# Nanobody mutations against MraZ

The target is the transcriptional regulator MraZ from Lentisphaerota, possibly a single domain of it: MLFPGDIHITLDENRRLKLPSVVLSSYDQCGGREVVLHYWPEGSLGILPLHVWSQLYSAKGYDQAACLMDMHKRLEMQRFLQNTKRDEISAQGRLTIPVNLCACAGLVCGQEVVLTSSGQYLNAWNPQRLAEVMAHLEALDQQEREDVFAPVKPNQ

The starting nanobody, numbered sequentially along its chain, is: QVQLVESGGGLVQAGGSLRLSCAASGSTFSSLSMGWYRQAPGKQRDFLAVILSDGYTFYADSVKGRFTISRDNAKNTAYLQMNSLKVEDTAVYYCAAVDLSGGPRMYWGQGTQVTVSS

Modelled complex:
């Protein structure tokens, strides 16, 4: 597994995350410590390796010249990038979170942050938000399981 | 034990609006995370909108810009304002609450029918 999840750390008083060695090893194995911080609509902050970000950016079509010439596409791209910052994890394993991204993601200085895995990158979560969001997701999964494993109705 | 009662469903013409209400009891409402879901006949139940206990909201792409979730903690009520309704919005709409005290618990209302006619 490239990115282990369920890692509990703290956002310090200077809005820095001190990333554990297992996390640093994951980024080092995935092209190094250049990252993009990107805010997701469900309320978390993605910490994406630069090459993973480049794949997402290309999949959105934002690197195409036609996107730059279309006013609606240009404004859509600007809105998408509004909550995005390129940065680097320091040699000591620290990453500073901008004030606006802390506000958007509900990350509070001096409080716990939970890192979850999306396979190719980690998400930083406010723990209360994570628990609430995952409970809503689990409810959908339970509905799907009930549909698949519903008892066979008696032949009456 | 959280009990949820939906209201506000009914018949409406395409392009119209409805406001659904979900009254909650049996727990401290301000600590609940509230959600709206829907299920059309023969389909799986779909997520629509969530308002977290801290007031943060997010939506399914299919309703973003048309639906708005809100809460009134003084009235122990969550709302779903549905605008620009389409025939494909016809479904049973369910309110749900997440209570994390003592471990995650999900509670469901009985549902309210929304029918959008062309």
């Amino acid at each position: 597994m490239l990115f282990p999840g369920d890692i509990h750390i703290t956002l310090d008083e200077n809005r820095r995350l001190k990333l554990p060695s297992v996390v640093l090893s994951s980024y080092d194995q995935c092209g190094g410590r250049e990252v993009v911080l990107h805010y997701w609509p469900e309320g978390s902050l993605g910490i994406l390796p630069l090459h993973v970000w480049s794949q997402l950016y290309s999949a959105k079509g934002y690197d195409q010249a036609a996107c730059l010439m279309d006013m609606h596409k240009r404004l859509e791209m600007q809105r998408f990038l509004q909550n995005t910052k390129r940065d680097e994890i320091s040699a000591q394993g620290r990453l500073t979170i901008p004030v606006n991204l802390c506000a958007c993601a509900g990350l509070v200085c001096g409080q716990e942050v939970v890192l979850t895995s999306s396979g190719q990158y980690l998400n930083a979560w406010n723990p209360q938000r994570l628990a609430e969001v995952m409970a809503h997701l689990e409810a959908l999964d339970q509905q799907e399981r009930e549909d698949v494993f519903a008892p066979v109705k008696p032949n009456q | 034990q959280v009990q949820l009662v939906e209201s506000g469903g009914g018949l409406v013409q395409a392009g119209g609006s409805l406001r659904l209400s979900c009254a909650a009891s049996g727990s401290t409402f301000s600590s609940l995370s509230m959600g709206w879901y829907r299920q059309a006949p023969g389909k799986q139940r779909d997520f629509l909108a969530v308002i977290l206990s801290d007031g943060y909201t997010f939506y399914a792409d299919s309703v973003k810009g048309r639906f708005t979730i809100s809460r009134d903690n003084a009235k122990n009520t969550a709302y779903l304002q549905m605008n620009s309704l389409k025939v494909e919005d016809t479904a049973v709409y369910y309110c749900a609450a997440v209570d994390l005290s003592g471990g995650p618990r999900m509670y469901w209302g009985q549902g309210t029918q929304v029918t959008v006619s062309s």

All structures and outcomes here come from computational prediction, and none was measured in a laboratory.

## CDR2 and the target helix

What does S53T do in the nanobody's CDR2? It is predicted to improve binding and is carried forward. Like serine, threonine hydrogen-bonds to target E132 through both backbone and side chain, but it also nestles against that residue, and nanobody S33 gains a hydrogen bond to E132. The extra methyl group probably tightens the fit without costing the hydroxyl.

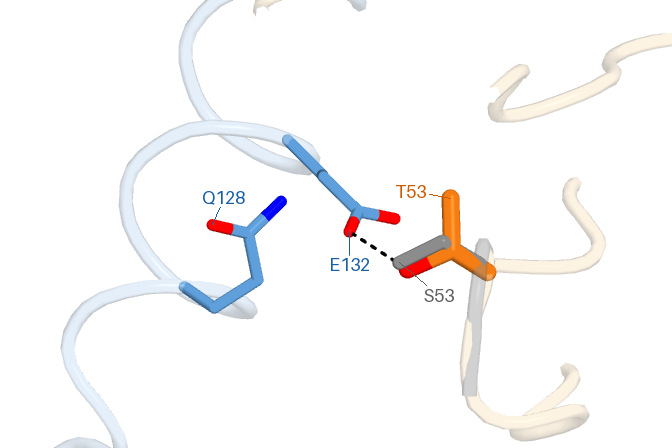
S53T near target Q128 and E132, with the old side chain gray, the new one orange and target residues blue, as in all close-ups. Here and below, any dashes link polar atoms that lie close in one sampled model; the description keeps to bonds found in a majority of the models.

How does L52W fare next door? Predicted affinity falls sharply. Leucine lies against R129, E132 and V133 of the target helix, whereas the tryptophan variant cannot be docked reliably. The large ring may not fit the available space.

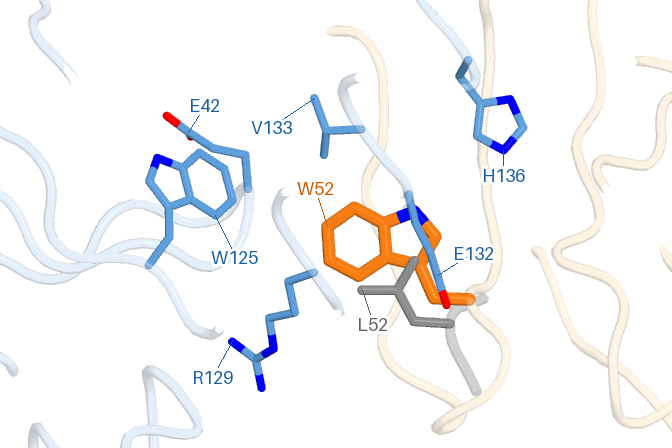
L52W with target R129, E132, V133 and H136.

What follows from Y56L, also in CDR2? The variant is predicted to bind better and becomes the best design so far. Tyrosine touches target Y39, P41, E42, G43 and R129, hydrogen-bonding to Y39 and the backbone of P41 and G43. Leucine keeps only the R129 contact, while nanobody Y37 gains a hydrogen bond to the backbone of target H136. The lost contacts do not explain the gain, though a smaller side chain may let the nanobody settle better against the helix.

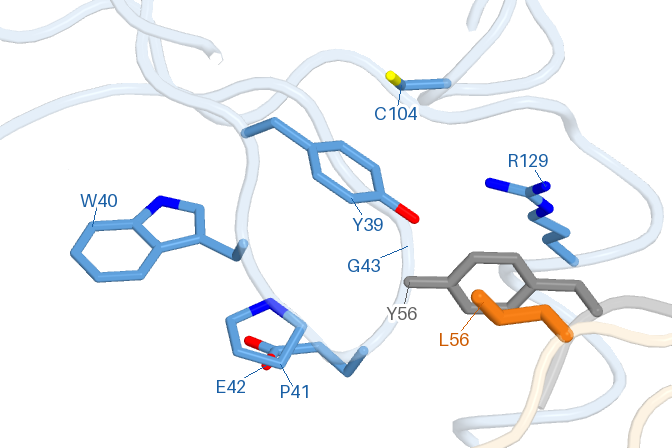
Y56L with target Y39, P41, E42, G43 and R129.

## Edges of the interface in CDR1 and CDR3

Does M34I in CDR1 matter? Predicted binding is about the same, so methionine stays. Both side chains only graze target H136. The nanobody shifts and its S33 loses the hydrogen bond to target E132, with no evident net cost.

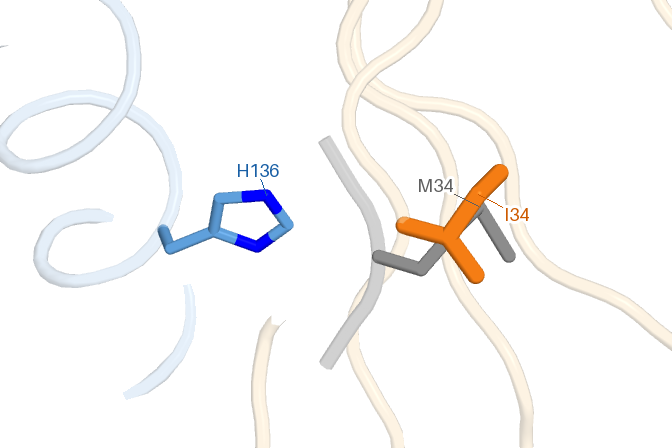
M34I with target H136.

And P104A in CDR3? Predicted affinity hardly moves, and proline is retained. It has no consistent contact with the target, and alanine merely brushes target A135, so this position seems to contribute little.

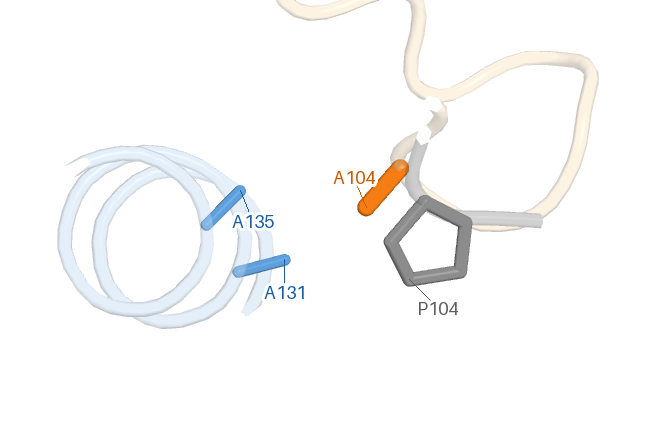
P104A with target A131 and A135.

## CDR2 around target R129

What happens with L56K? The variant is predicted to bind far more weakly. Lysine keeps leucine's contact with target R129 and adds hydrogen bonds to target Y39 and the P41 backbone, but the nanobody moves. A positive charge beside arginine is a plausible cause. Both tyrosine and lysine make these hydrogen bonds and trail leucine, so extra bonds alone are a poor guide.

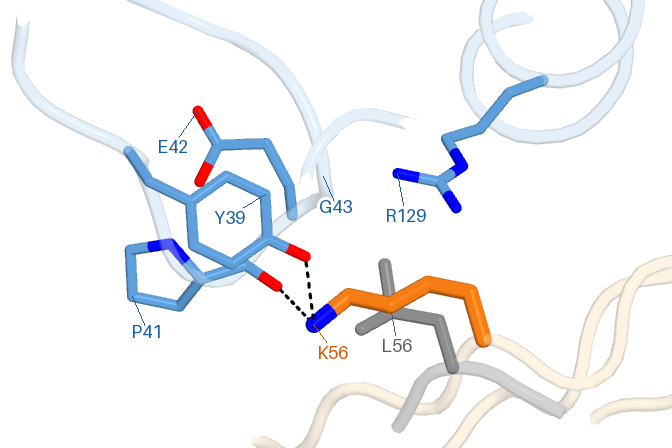
L56K with target Y39, P41 and R129.

How does D54S compare with the best design so far? It is a poorer predicted binder. Aspartate rests against target R129 and forms a salt bridge with it, while neutral serine makes no lasting target contact. Nanobody M106 also loses touch with target H136. The missing charge pair is the likeliest reason.

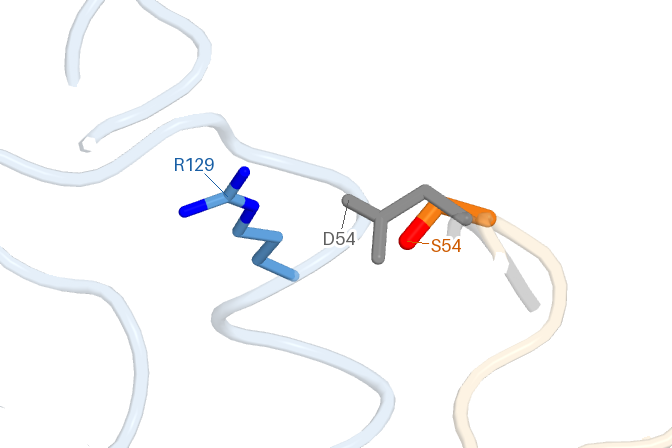
D54S with target R129.

What about L52I, which swaps leucine for its isomer? This mutation is predicted to impair binding. Isoleucine still meets target R129 and E132 but no longer reaches V133. Branching closer to the backbone seems to spoil the fit, suggesting that shape matters as well as hydrophobicity.

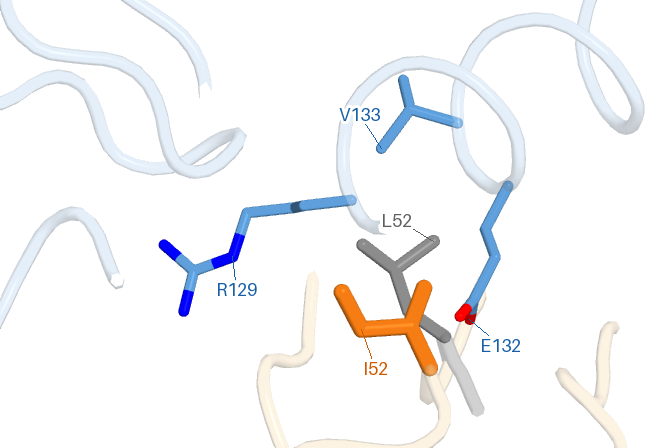
L52I with target R129, E132 and V133.

Does T57V change anything? It leaves predicted binding essentially level and is not adopted. Threonine and valine both just skim target P41, although the nanobody sits somewhat differently. The hydroxyl appears to do little for the interface.

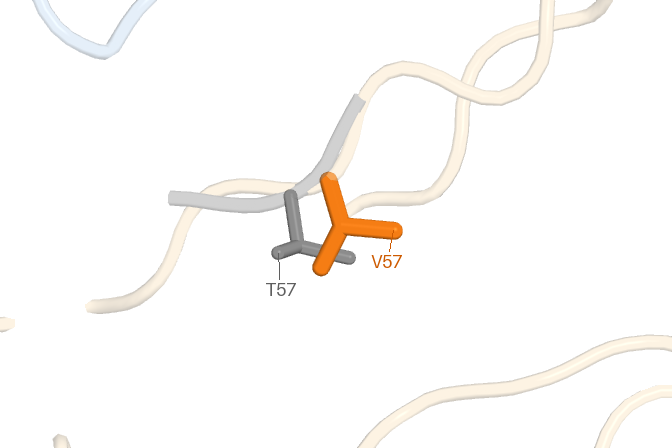
T57V, with no target residue near enough to be drawn.

What is the effect of L52K? The variant is predicted to bind much worse, and no dependable bound structure emerges. Although lysine could in principle pair with target E132, it would bring a charge close to target R129 and nonpolar V133. Alongside the tryptophan and isoleucine results, this points to a site selective for leucine's size, shape and neutrality.

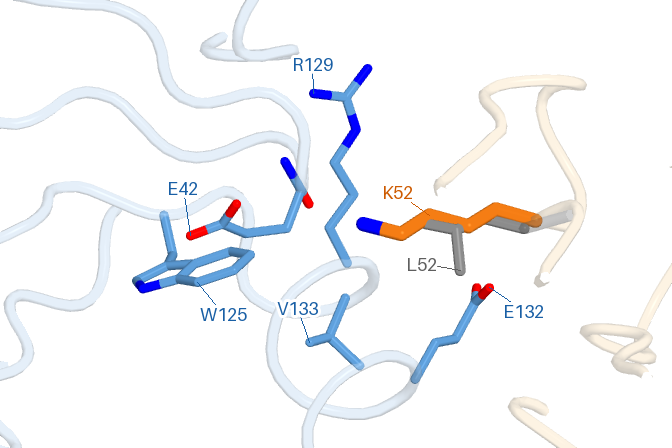
L52K laid onto the earlier design's pose, with target R129, E132 and V133.

How does D54G turn out? Predicted affinity falls. With no side chain, glycine gives up both the close contact and the salt bridge with target R129. Serine loses the same interactions, which strengthens the inference that aspartate's negative charge is useful.

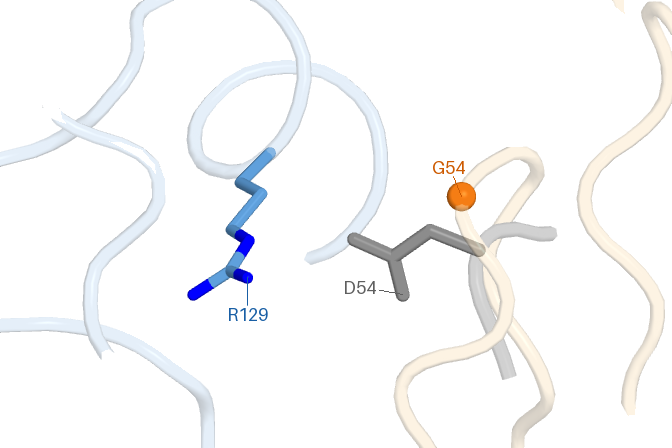
D54G with target R129.

## CDR1 between target E132 and H136

What does S33D do? It is predicted to impair binding severely. Serine touches target E132 and hydrogen-bonds to both it and H136, but the aspartate variant has no trustworthy placement on the target. Repulsion between the new carboxylate and E132 is a likely cause.

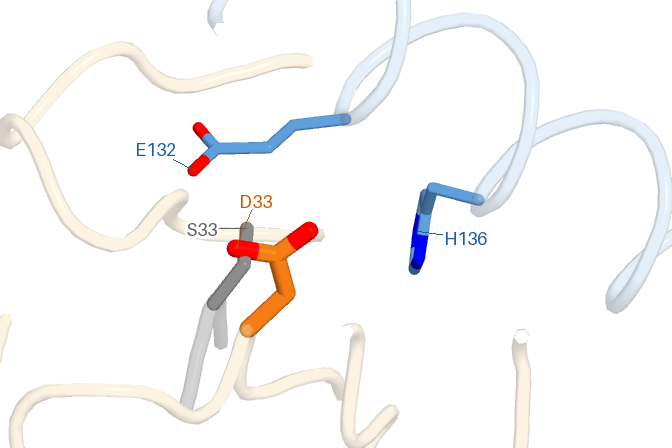
S33D with target E132 and H136.

And S33M at the same position? Predicted affinity is roughly unchanged, and serine stays. Methionine replaces the hydrogen bonds with nonpolar contact against target E132 and H136. The nanobody shifts: its Y37 loses its hold on target H136 and L140, while its F47 meets H136 and its L100 meets target A135. These changes may offset each other, so serine's hydroxyl does not appear essential.

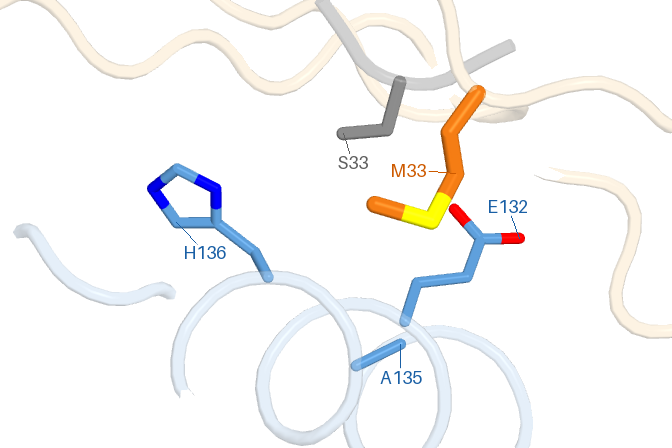
S33M with target E132, A135 and H136.

## CDR3 and CDR1 along the helix

What comes of M106Y in CDR3? The variant is predicted to bind more tightly and is the new best design so far. Methionine contacts target H136 and A139, whereas tyrosine lies against E138 and A139. Nanobody W108 gains contact with target Q143, though nanobody Y37 loses its hydrogen bond to the H136 backbone. The broad ring probably covers this stretch of helix better.

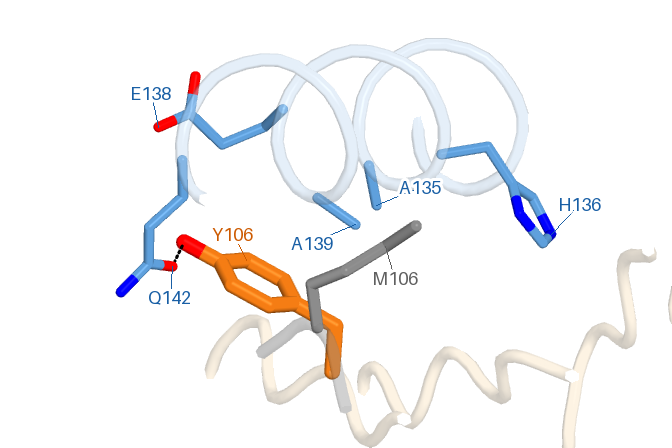
M106Y with target H136, E138 and A139.

How does L100S, also in CDR3, perform? It is predicted to bind about as well and is not carried forward. Leucine sits against target A131 and E132, while serine only grazes them and Q128. Nanobody W108 also loses its contact with target Q143. Neither loss has a clear cost, suggesting a tolerant position.

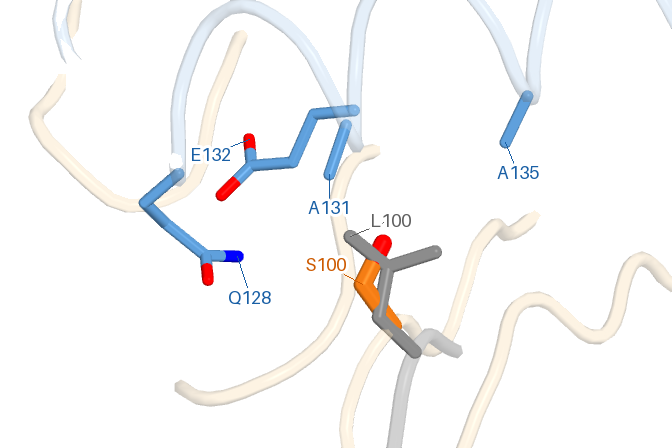
L100S with target Q128, A131 and E132.

What does G35M in CDR1 bring? The variant is a poorer predicted binder. Glycine hardly reaches target H136, while methionine presses against H136 and L140, and nanobody R45 gains a salt bridge to target D147. However, nanobody Y37 loses its hydrogen bond to H136. The added bulk may crowd the histidine, outweighing the new contacts.

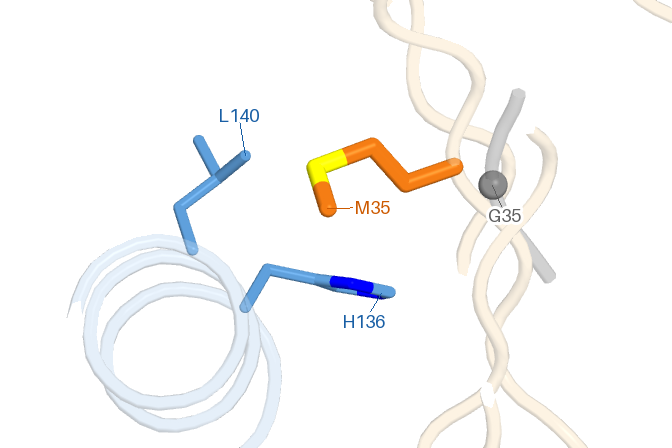
G35M with target H136 and L140.

## What the target wants from a binder

The best design overall carries S53T+Y56L+M106Y. It has a confidently modelled interface and is predicted to bind far better than the starting nanobody.

Its sequence is: QVQLVESGGGLVQAGGSLRLSCAASGSTFSSLSMGWYRQAPGKQRDFLAVILTDGLTFYADSVKGRFTISRDNAKNTAYLQMNSLKVEDTAVYYCAAVDLSGGPRYYWGQGTQVTVSS

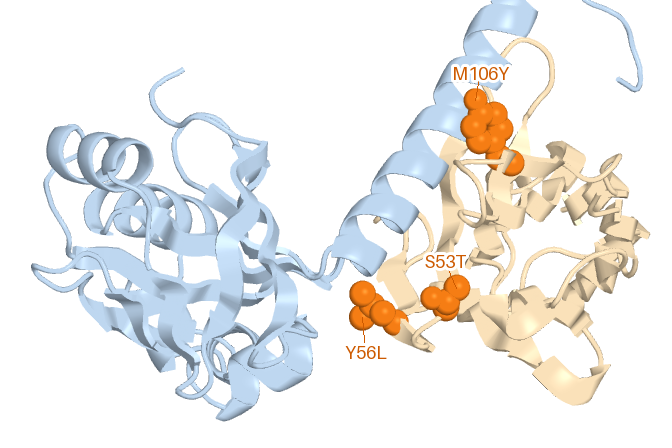
The final complex, with the target pale blue, the nanobody pale orange and side chains that differ from the start shown as orange spheres.

The predictions favor a close fit along the target's helical stretch from R129 to D147. Nanobody CDR2 carries one end, preferring leucine at 52 against target R129, E132 and V133, threonine at 53 against E132, and aspartate at 54 and leucine at 56 beside R129. In CDR3, tyrosine at 106 is favored over methionine and covers target E138 and A139.

In the final model, nanobody Y37, V50 and V98 surround target H136, while framework residues Q39, Q44, R45 and W108 meet the helix from A139 to D147. These residues were not mutated, so their individual importance is untested.

Nanobody position 33 accepts serine or methionine, and positions 34, 57, 100 and 104 tolerate the substitutions tried. The predictions argue against a bulky, charged or differently branched residue at 52, a positive charge at 56, a negative charge at 33, removing the negative charge at 54, and filling the space left by G35.